Designing a minibinder for a lipoyl-binding domain

The starting design is an 81-residue minibinder, modelled against a lipoyl-binding domain-containing protein from Candidatus Thorarchaeota.

Target: MEIEGFSFPTELYYHPDHTWAKLEGDRVRVGITPYAVQLAGEISVLTLRPIGKEVMIGGTIATLESNKWVGPLKCPVSGKIVESNLELEKNLGKLLEDSYGEGWISILEPIDLEEDLGQLIYGEVAVRDWMLLEMKGKGSA

Starting design: SSLPDRKVEPMDDPDDRELMKEGIRKRIRKGPVSLEEEAEISYLVYLQGIITEEDFDDILKEFPDKREKLREEFDRLKREQ

Computed backbone of the complex, before any changes:
Amino acid sequence: MEIEGFSFPTELYYHPDHTWAKLEGDRVRVGITPYAVQLAGEISVLTLRPIGKEVMIGGTIATLESNKWVGPLKCPVSGKIVESNLELEKNLGKLLEDSYGEGWISILEPIDLEEDLGQLIYGEVAVRDWMLLEMKGKGSA
Amino acid sequence: SSLPDRKVEPMDDPDDRELMKEGIRKRIRKGPVSLEEEAEISYLVYLQGIITEEDFDDILKEFPDKREKLREEFDRLKREQ
Repeated sequence: MEIEGFSFPTELYYHPDHTWAKLEGDRVRVGITPYAVQLAGEISVLTLRPIGKEVMIGGTIATLESNKWVGPLKCPVSGKIVESNLELEKNLGKLLEDSYGEGWISILEPIDLEEDLGQLIYGEVAVRDWMLLEMKGKGSA
Repeated sequence: SSLPDRKVEPMDDPDDRELMKEGIRKRIRKGPVSLEEEAEISYLVYLQGIITEEDFDDILKEFPDKREKLREEFDRLKREQ
């Protein structure tokens, strides 16, 4: 679906801090919403947590550095990192150009998937309500 | 203002420290911004308590051709606080 010109696929689970989770068999693909990427501005560095590390839901999966912001990207589900998108570090433009495809950041082997998914934003109504509130808070300022 | 406008979020996980140190290395290595701006980012990360000054010095040992300029700019920012 689209909200104010940004795409939010309805099959994804969203963390409130703008990471997304895509279920891919027994693994979870993680990335950043295009809305958050655009708010960050000119991104200069993405630093991915190494393969083999365990990260809990809400913990840091990566750090992002831009002209406006330096901070953590929050892990949407607890898991062990089994892949990191090293090609993305060579082409950070994919974070916006292909946010849900080549713009992925990490792939996880989940630890407590069913419980963690219950804490995420999922489905057309919930995602629309969440994003309209997010955009009002940021856009009205 | 003597400090950069950039917002640095608080991070209190020990693993965040290692991620930020690697981020600093990447910026110094790639050079997307001036050495002055690299020092400003590192100083803000230090002020947030994410890295120590020793962490920064250890990173600078890896870049001997940029070390003195980055150190000088970092120290300038400390004086201007």

The binder's opening loop runs along target residues Lys68 to Pro72, making backbone hydrogen bonds. Its first helix lies across the target's Val45, Thr47, Thr63 and Val70, with salt bridges to Arg49, Glu65 and Glu89. All structures here are computed, and the effect of each replacement is judged from those predictions, not measured. Replacements are always in the binder, and each design is built from and compared with the best design so far.

What happens on changing aspartate 5 to threonine, lysine 7 to tyrosine, aspartate 15 to glutamate and glutamine 48 to lysine? Lys7 makes backbone hydrogen bonds with the target's Lys68 and Val70, Asp15 forms a salt bridge with its Arg49, and the other two have no steady contact. This design is predicted to bind better, and all four replacements are kept. Tyr7 preserves the backbone bonds, while Glu15 rests against Arg49 without the salt bridge. These contacts do not explain the gain.

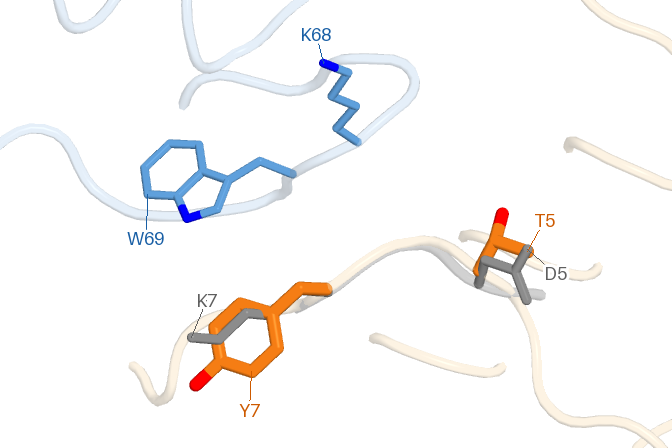
Lysine 7 to tyrosine and aspartate 5 to threonine, with target Lys68 and Trp69; old side chains are gray, new ones orange and target residues blue. Only one of the repeated predictions is pictured each time, with dashes for its possible hydrogen bonds; the text goes by what most predictions agree on, which may be fewer bonds.

How about glutamate 9 to arginine, aspartate 13 to glutamate and leucine 19 to glutamate? Glu9 hydrogen-bonds to the target's Trp69, Asp13 engages its Arg49 and Thr60, and Leu19 lies against its Thr47 and Thr63. The design underperforms badly in silico and has no reliable placement. Burying a charge at position 19 could be costly, but the three effects cannot be separated.

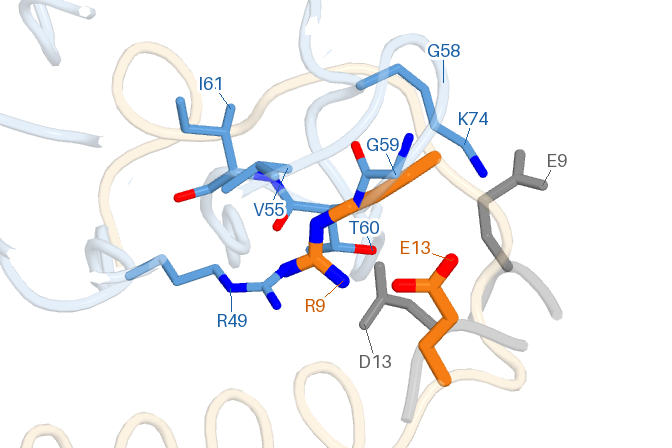
Glutamate 9 to arginine and aspartate 13 to glutamate, overlaid on the earlier pose, with target residues including Arg49 and Thr60.

What does leucine 19 to histidine do alone? Leucine covers the target's Thr47 and Thr63. Predicted binding is far worse, with no dependable pose. A rigid, polar ring probably suits this spot less well than a nonpolar chain.

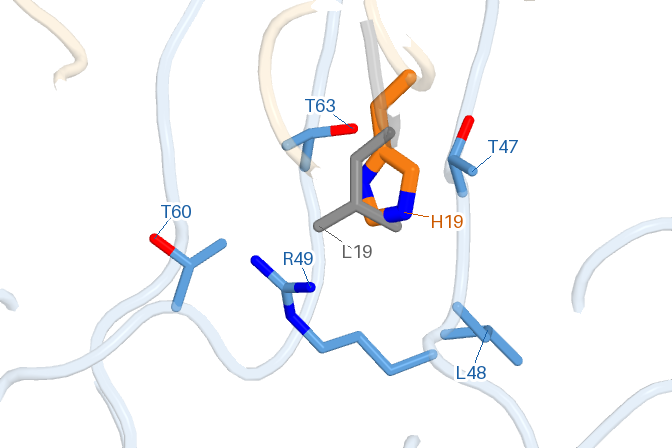
Leucine 19 to histidine, with target Thr47, Arg49 and Thr63.

What follows from proline 10 to aspartate, glutamate 15 to arginine and lysine 30 to glutamate? Pro10 grazes the target's Pro72, Glu15 rests on its Arg49, and Lys30 brushes its Glu89. The design is predicted to bind far worse, and its position is uncertain. Both charge reversals would put like charges near each other, a plausible cause, though neither is isolated.

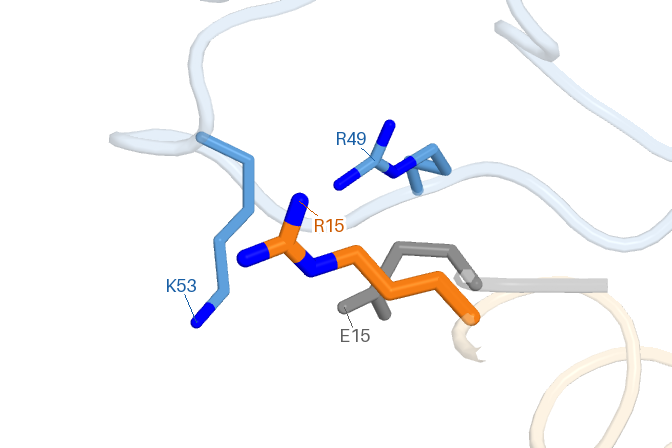
Glutamate 15 to arginine, with target Arg49 and Lys53.

And methionine 20 to asparagine? Methionine spans the target's Thr63, Glu65 and Val70. The replacement underperforms by a wide margin in silico. Asn20 only skims Thr63 and Val70, although the binder's Leu19 gains contact with target Ala62. A short, polar side chain apparently cannot cover this partly hydrophobic patch.

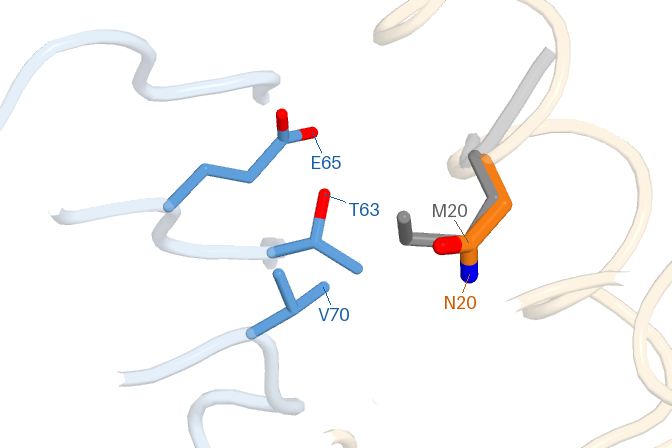
Methionine 20 to asparagine, with target Thr63, Glu65 and Val70.

What comes of arginine 27 to serine? Arginine leans on the target's Val45 and forms a salt bridge with its Glu65. The design outperforms in silico and becomes the best design so far. Serine hardly reaches either residue, and the binder's Glu38 now sits near the like-charged Glu65. The contacts offer no explanation, but the salt bridge appears dispensable.

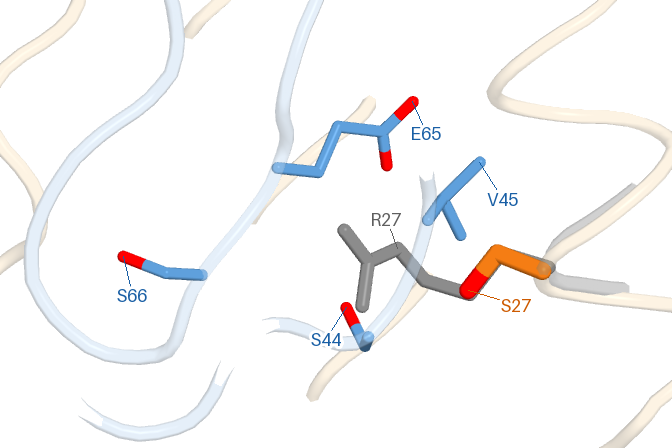
Arginine 27 to serine, with target Val45 and Glu65.

What about methionine 20 to glutamate, glycine 23 to isoleucine and isoleucine 24 to asparagine? Met20 covers the target's Thr63, Glu65 and Val70, Gly23 just meets its Val45, Thr47 and Glu65, and Ile24 grazes Glu65. This combination is predicted to bind far worse and finds no convincing pose. Losing nonpolar cover at position 20 fits the asparagine result, and bulk at 23 may also crowd the interface.

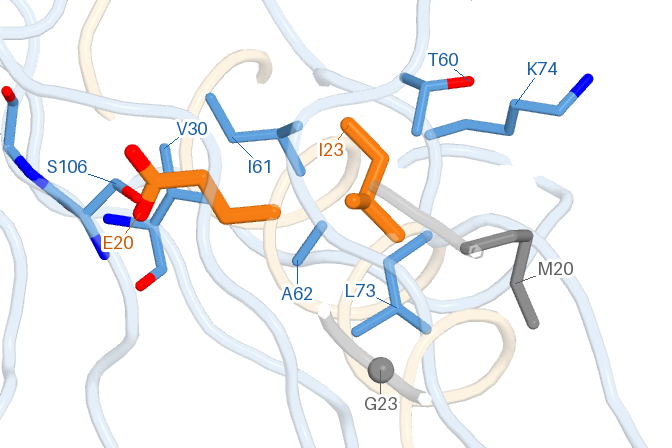
Methionine 20 to glutamate and glycine 23 to isoleucine, overlaid on the earlier pose, with target residues including Thr60, Ala62 and Leu73.

How does aspartate 13 to tryptophan fare? Aspartate makes a salt bridge with the target's Arg49 and a hydrogen bond to the backbone of its Thr60. Tryptophan is predicted to bind worse. It rests on target Gly59, while the binder's Glu15 takes up a salt bridge with Arg49. The ring's contact probably does not repay the two lost polar interactions.

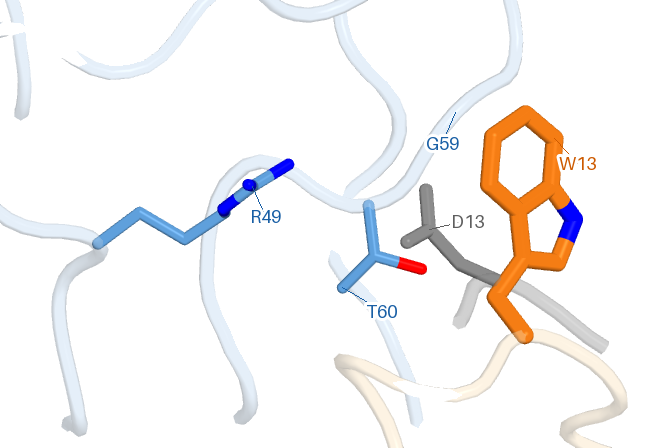
Aspartate 13 to tryptophan, with target Arg49, Gly59 and Thr60.

What does glutamate 9 to arginine do by itself? Glutamate hydrogen-bonds to the target's Trp69 and lies along Trp69, Gly71 and Pro72. In silico, the design underperforms. Arg9 retains the backbone bond to target Val70 but loses the Trp69 hydrogen bond and the Pro72 contact, and the binder's Val8 slips off Val70. Arginine cannot accept a hydrogen bond as glutamate does, which may loosen the loop.

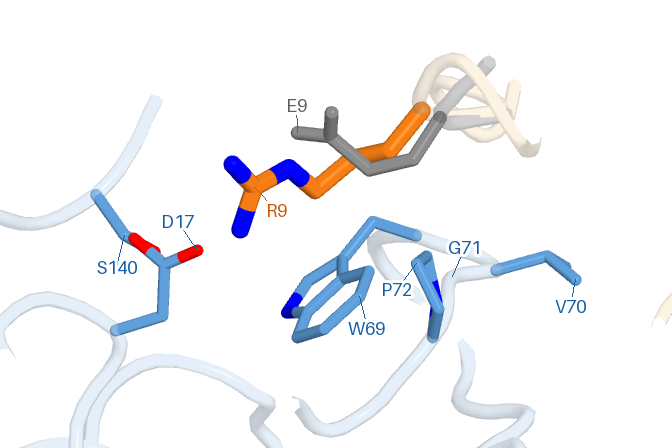
Glutamate 9 to arginine, with target Trp69, Val70, Gly71 and Pro72.

What results from tyrosine 7 to leucine, aspartate 13 to histidine and glutamate 15 to tryptophan? Tyr7 pairs with the target's backbone, while Asp13 and Glu15 both meet its Arg49. The design is predicted to bind much worse. Leu7 keeps the pairing and adds contact with target Trp69, Trp15 lies on Arg49, and His13 has no steady partner. Removing two acids beside the arginine is a likely reason.

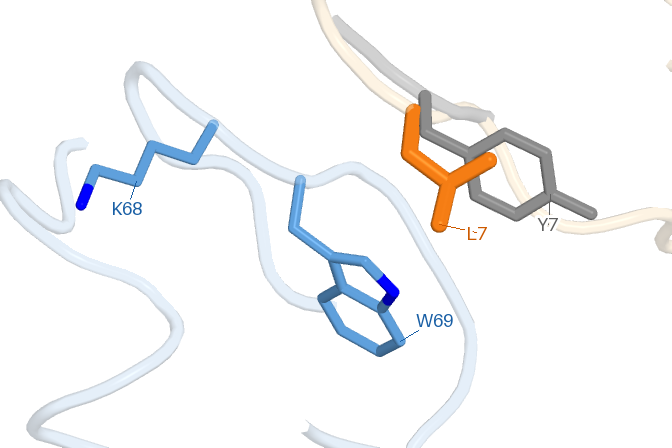
Tyrosine 7 to leucine, with target Lys68 and Trp69.

And valine 33 to isoleucine? This loop valine has no steady contact with the target. Predicted binding is essentially unchanged, and the replacement is set aside. Isoleucine just reaches the target's Ser44, presumably too lightly to matter.

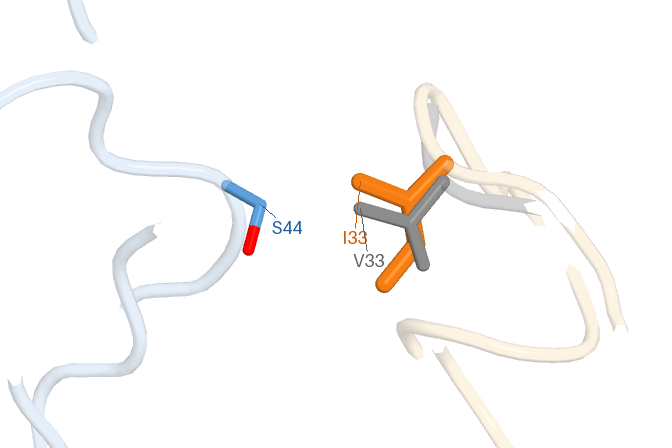
Valine 33 to isoleucine, with target Ser44.

What happens with glutamate 9 to aspartate, leucine 19 to isoleucine, glutamate 22 to arginine and isoleucine 41 to serine? Glu9 bonds to the target's Trp69, Leu19 now lies on its Arg49 and Thr63, Glu22 meets its Thr47, and Ile41 brushes its Glu65 and Val70. The design underperforms severely in silico, without a trustworthy pose. Shorter reach at 9 or altered branching at 19 could contribute, as could the other two replacements.

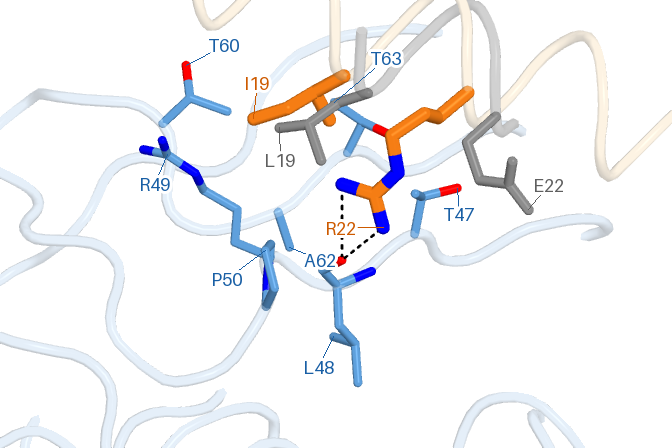
Leucine 19 to isoleucine and glutamate 22 to arginine, with target Thr47, Arg49 and Thr63.

What about glutamate 15 to aspartate, leucine 19 to phenylalanine, glycine 23 to glutamine and proline 32 to valine? Glu15 and Leu19 touch the target's Arg49, Gly23 sits close to its Val45 and Thr47, and Pro32 rests on its Ser44. The design is predicted to bind far worse. Yet Asp15 forms salt bridges with target Arg49 and Lys53, Phe19 spreads over a broader patch, and Gln23 hydrogen-bonds to target Val45, Thr47 and Thr63. Meanwhile the binder's Val8, Glu9 and Met11 each lose contact with target Val70 or Gly71. Extra bulk on the helix may shift the loop out of place.

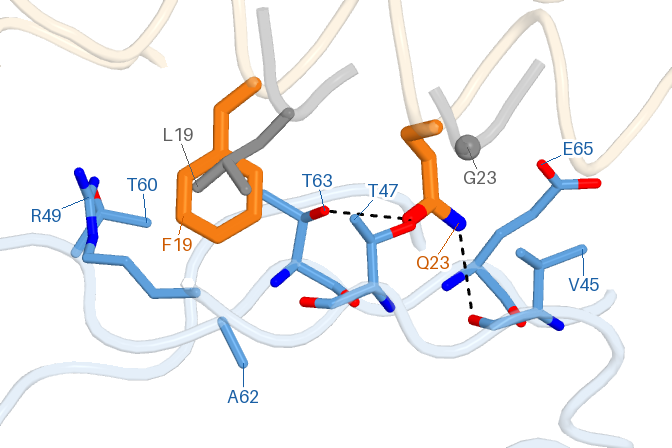
Leucine 19 to phenylalanine and glycine 23 to glutamine, with target Val45, Thr47, Arg49 and Thr63.

How does leucine 19 to methionine compare? Leucine sits against the target's Arg49 and Thr63. The design performs about equally in silico, so leucine stays. Methionine keeps both contacts and adds target Leu48, Thr60 and Ala62. Being flexible and nonpolar, it probably fills the same role.

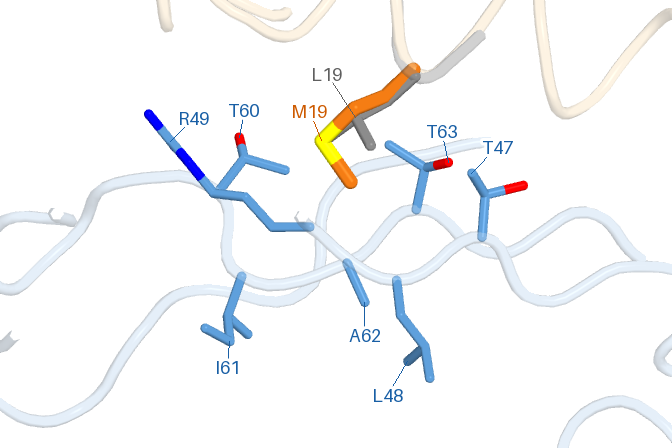
Leucine 19 to methionine, with target Leu48, Arg49, Thr60, Ala62 and Thr63.

What follows from tyrosine 7 to methionine, glutamate 9 to asparagine, glutamate 15 to methionine and leucine 19 to threonine? Tyr7 and Glu9 hold the loop against the target's Lys68 to Pro72, while Glu15 and Leu19 meet its Arg49. Predicted binding is far worse, and no clear pose emerges. Loop and helix may both be weakened, with the share of each unknown.

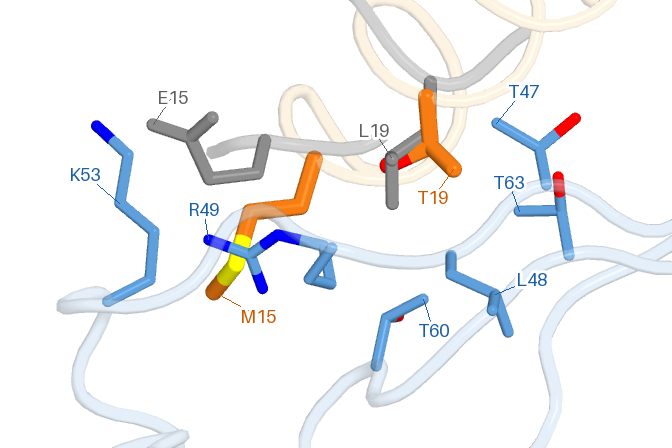
Leucine 19 to threonine and glutamate 15 to methionine, with target Arg49, Lys53 and Thr63.

And glutamate 9 to methionine, aspartate 13 to glutamate and aspartate 16 to methionine? Glu9 hydrogen-bonds to the target's Trp69, both aspartates to its Thr60, and Asp13 also pairs with its Arg49. The design greatly underperforms in silico and cannot be placed reliably. Methionine side chains cannot reproduce those hydrogen bonds, which probably contributes.

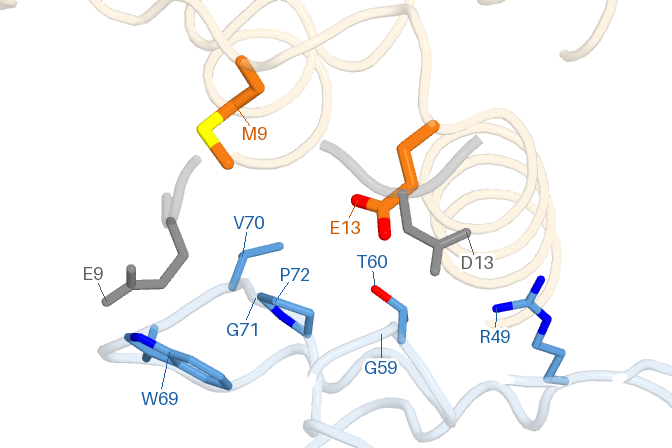
Glutamate 9 to methionine and aspartate 13 to glutamate, overlaid on the earlier pose, with target Arg49, Thr60 and Trp69.

What comes of glutamate 22 to lysine, valine 33 to isoleucine and serine 42 to leucine? Glu22 lies against the target's Thr47, and the other two have no steady contact. The design is predicted to bind better, and all three are kept. Lys22 stays on Thr47, Ile33 grazes target Ser44, and Leu42 makes no steady contact. The binder's Glu15 and Asp16 gain salt bridges with target Arg49 and Leu19 reaches target Ala62, though the binder's Met11 and Lys26 each lose a contact. A subtly reseated helix may explain the gain. Ile33 made little difference alone, and the other two are not tested separately.

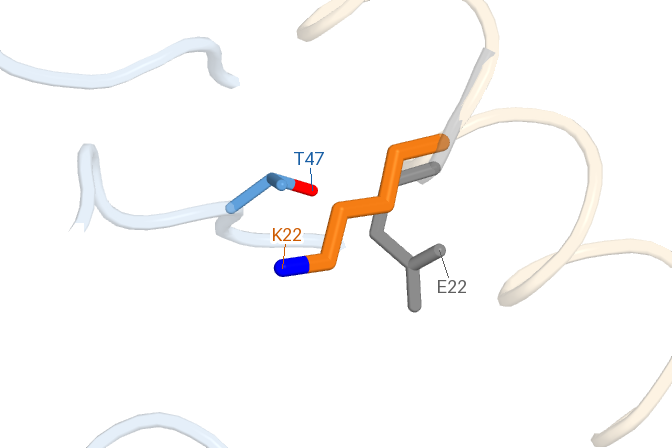
Glutamate 22 to lysine, with target Thr47.

This design is the best overall. It carries Thr5, Tyr7, Glu15, Lys22, Ser27, Ile33, Leu42 and Lys48, has a confidently modelled interface, and is predicted to bind far better than the start.

Final design: SSLPTRYVEPMDDPEDRELMKKGIRKSIRKGPISLEEEAEILYLVYLKGIITEEDFDDILKEFPDKREKLREEFDRLKREQ

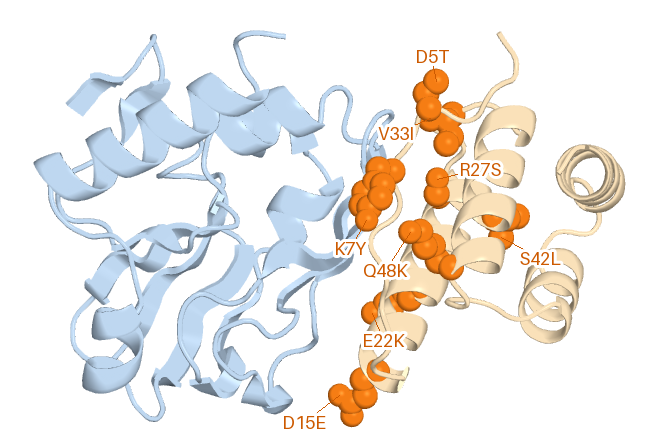
The final complex, with the target pale blue, the binder pale orange and side chains that differ from the start as orange spheres.

What does this target want from a binder? The predictions favor a loop whose backbone pairs with the target's Lys68 and Val70, with glutamate at binder position 9 to bond with target Trp69. They favor acids at 13, 15 and 16, near the target's Arg49 and Thr60. Over the target's Thr63 and Val70, they favor nonpolar chains: leucine or methionine at 19 and methionine at 20. Serine is preferred to arginine at 27, and the best design retains Gly23 and a salt bridge from Lys26 to target Glu89.

The predictions argue against polar residues at 19 or 20, arginine at 9 and tryptophan at 13. Bulk at 23 and positive charge at 15 also look unfavorable, although both appear only alongside other replacements.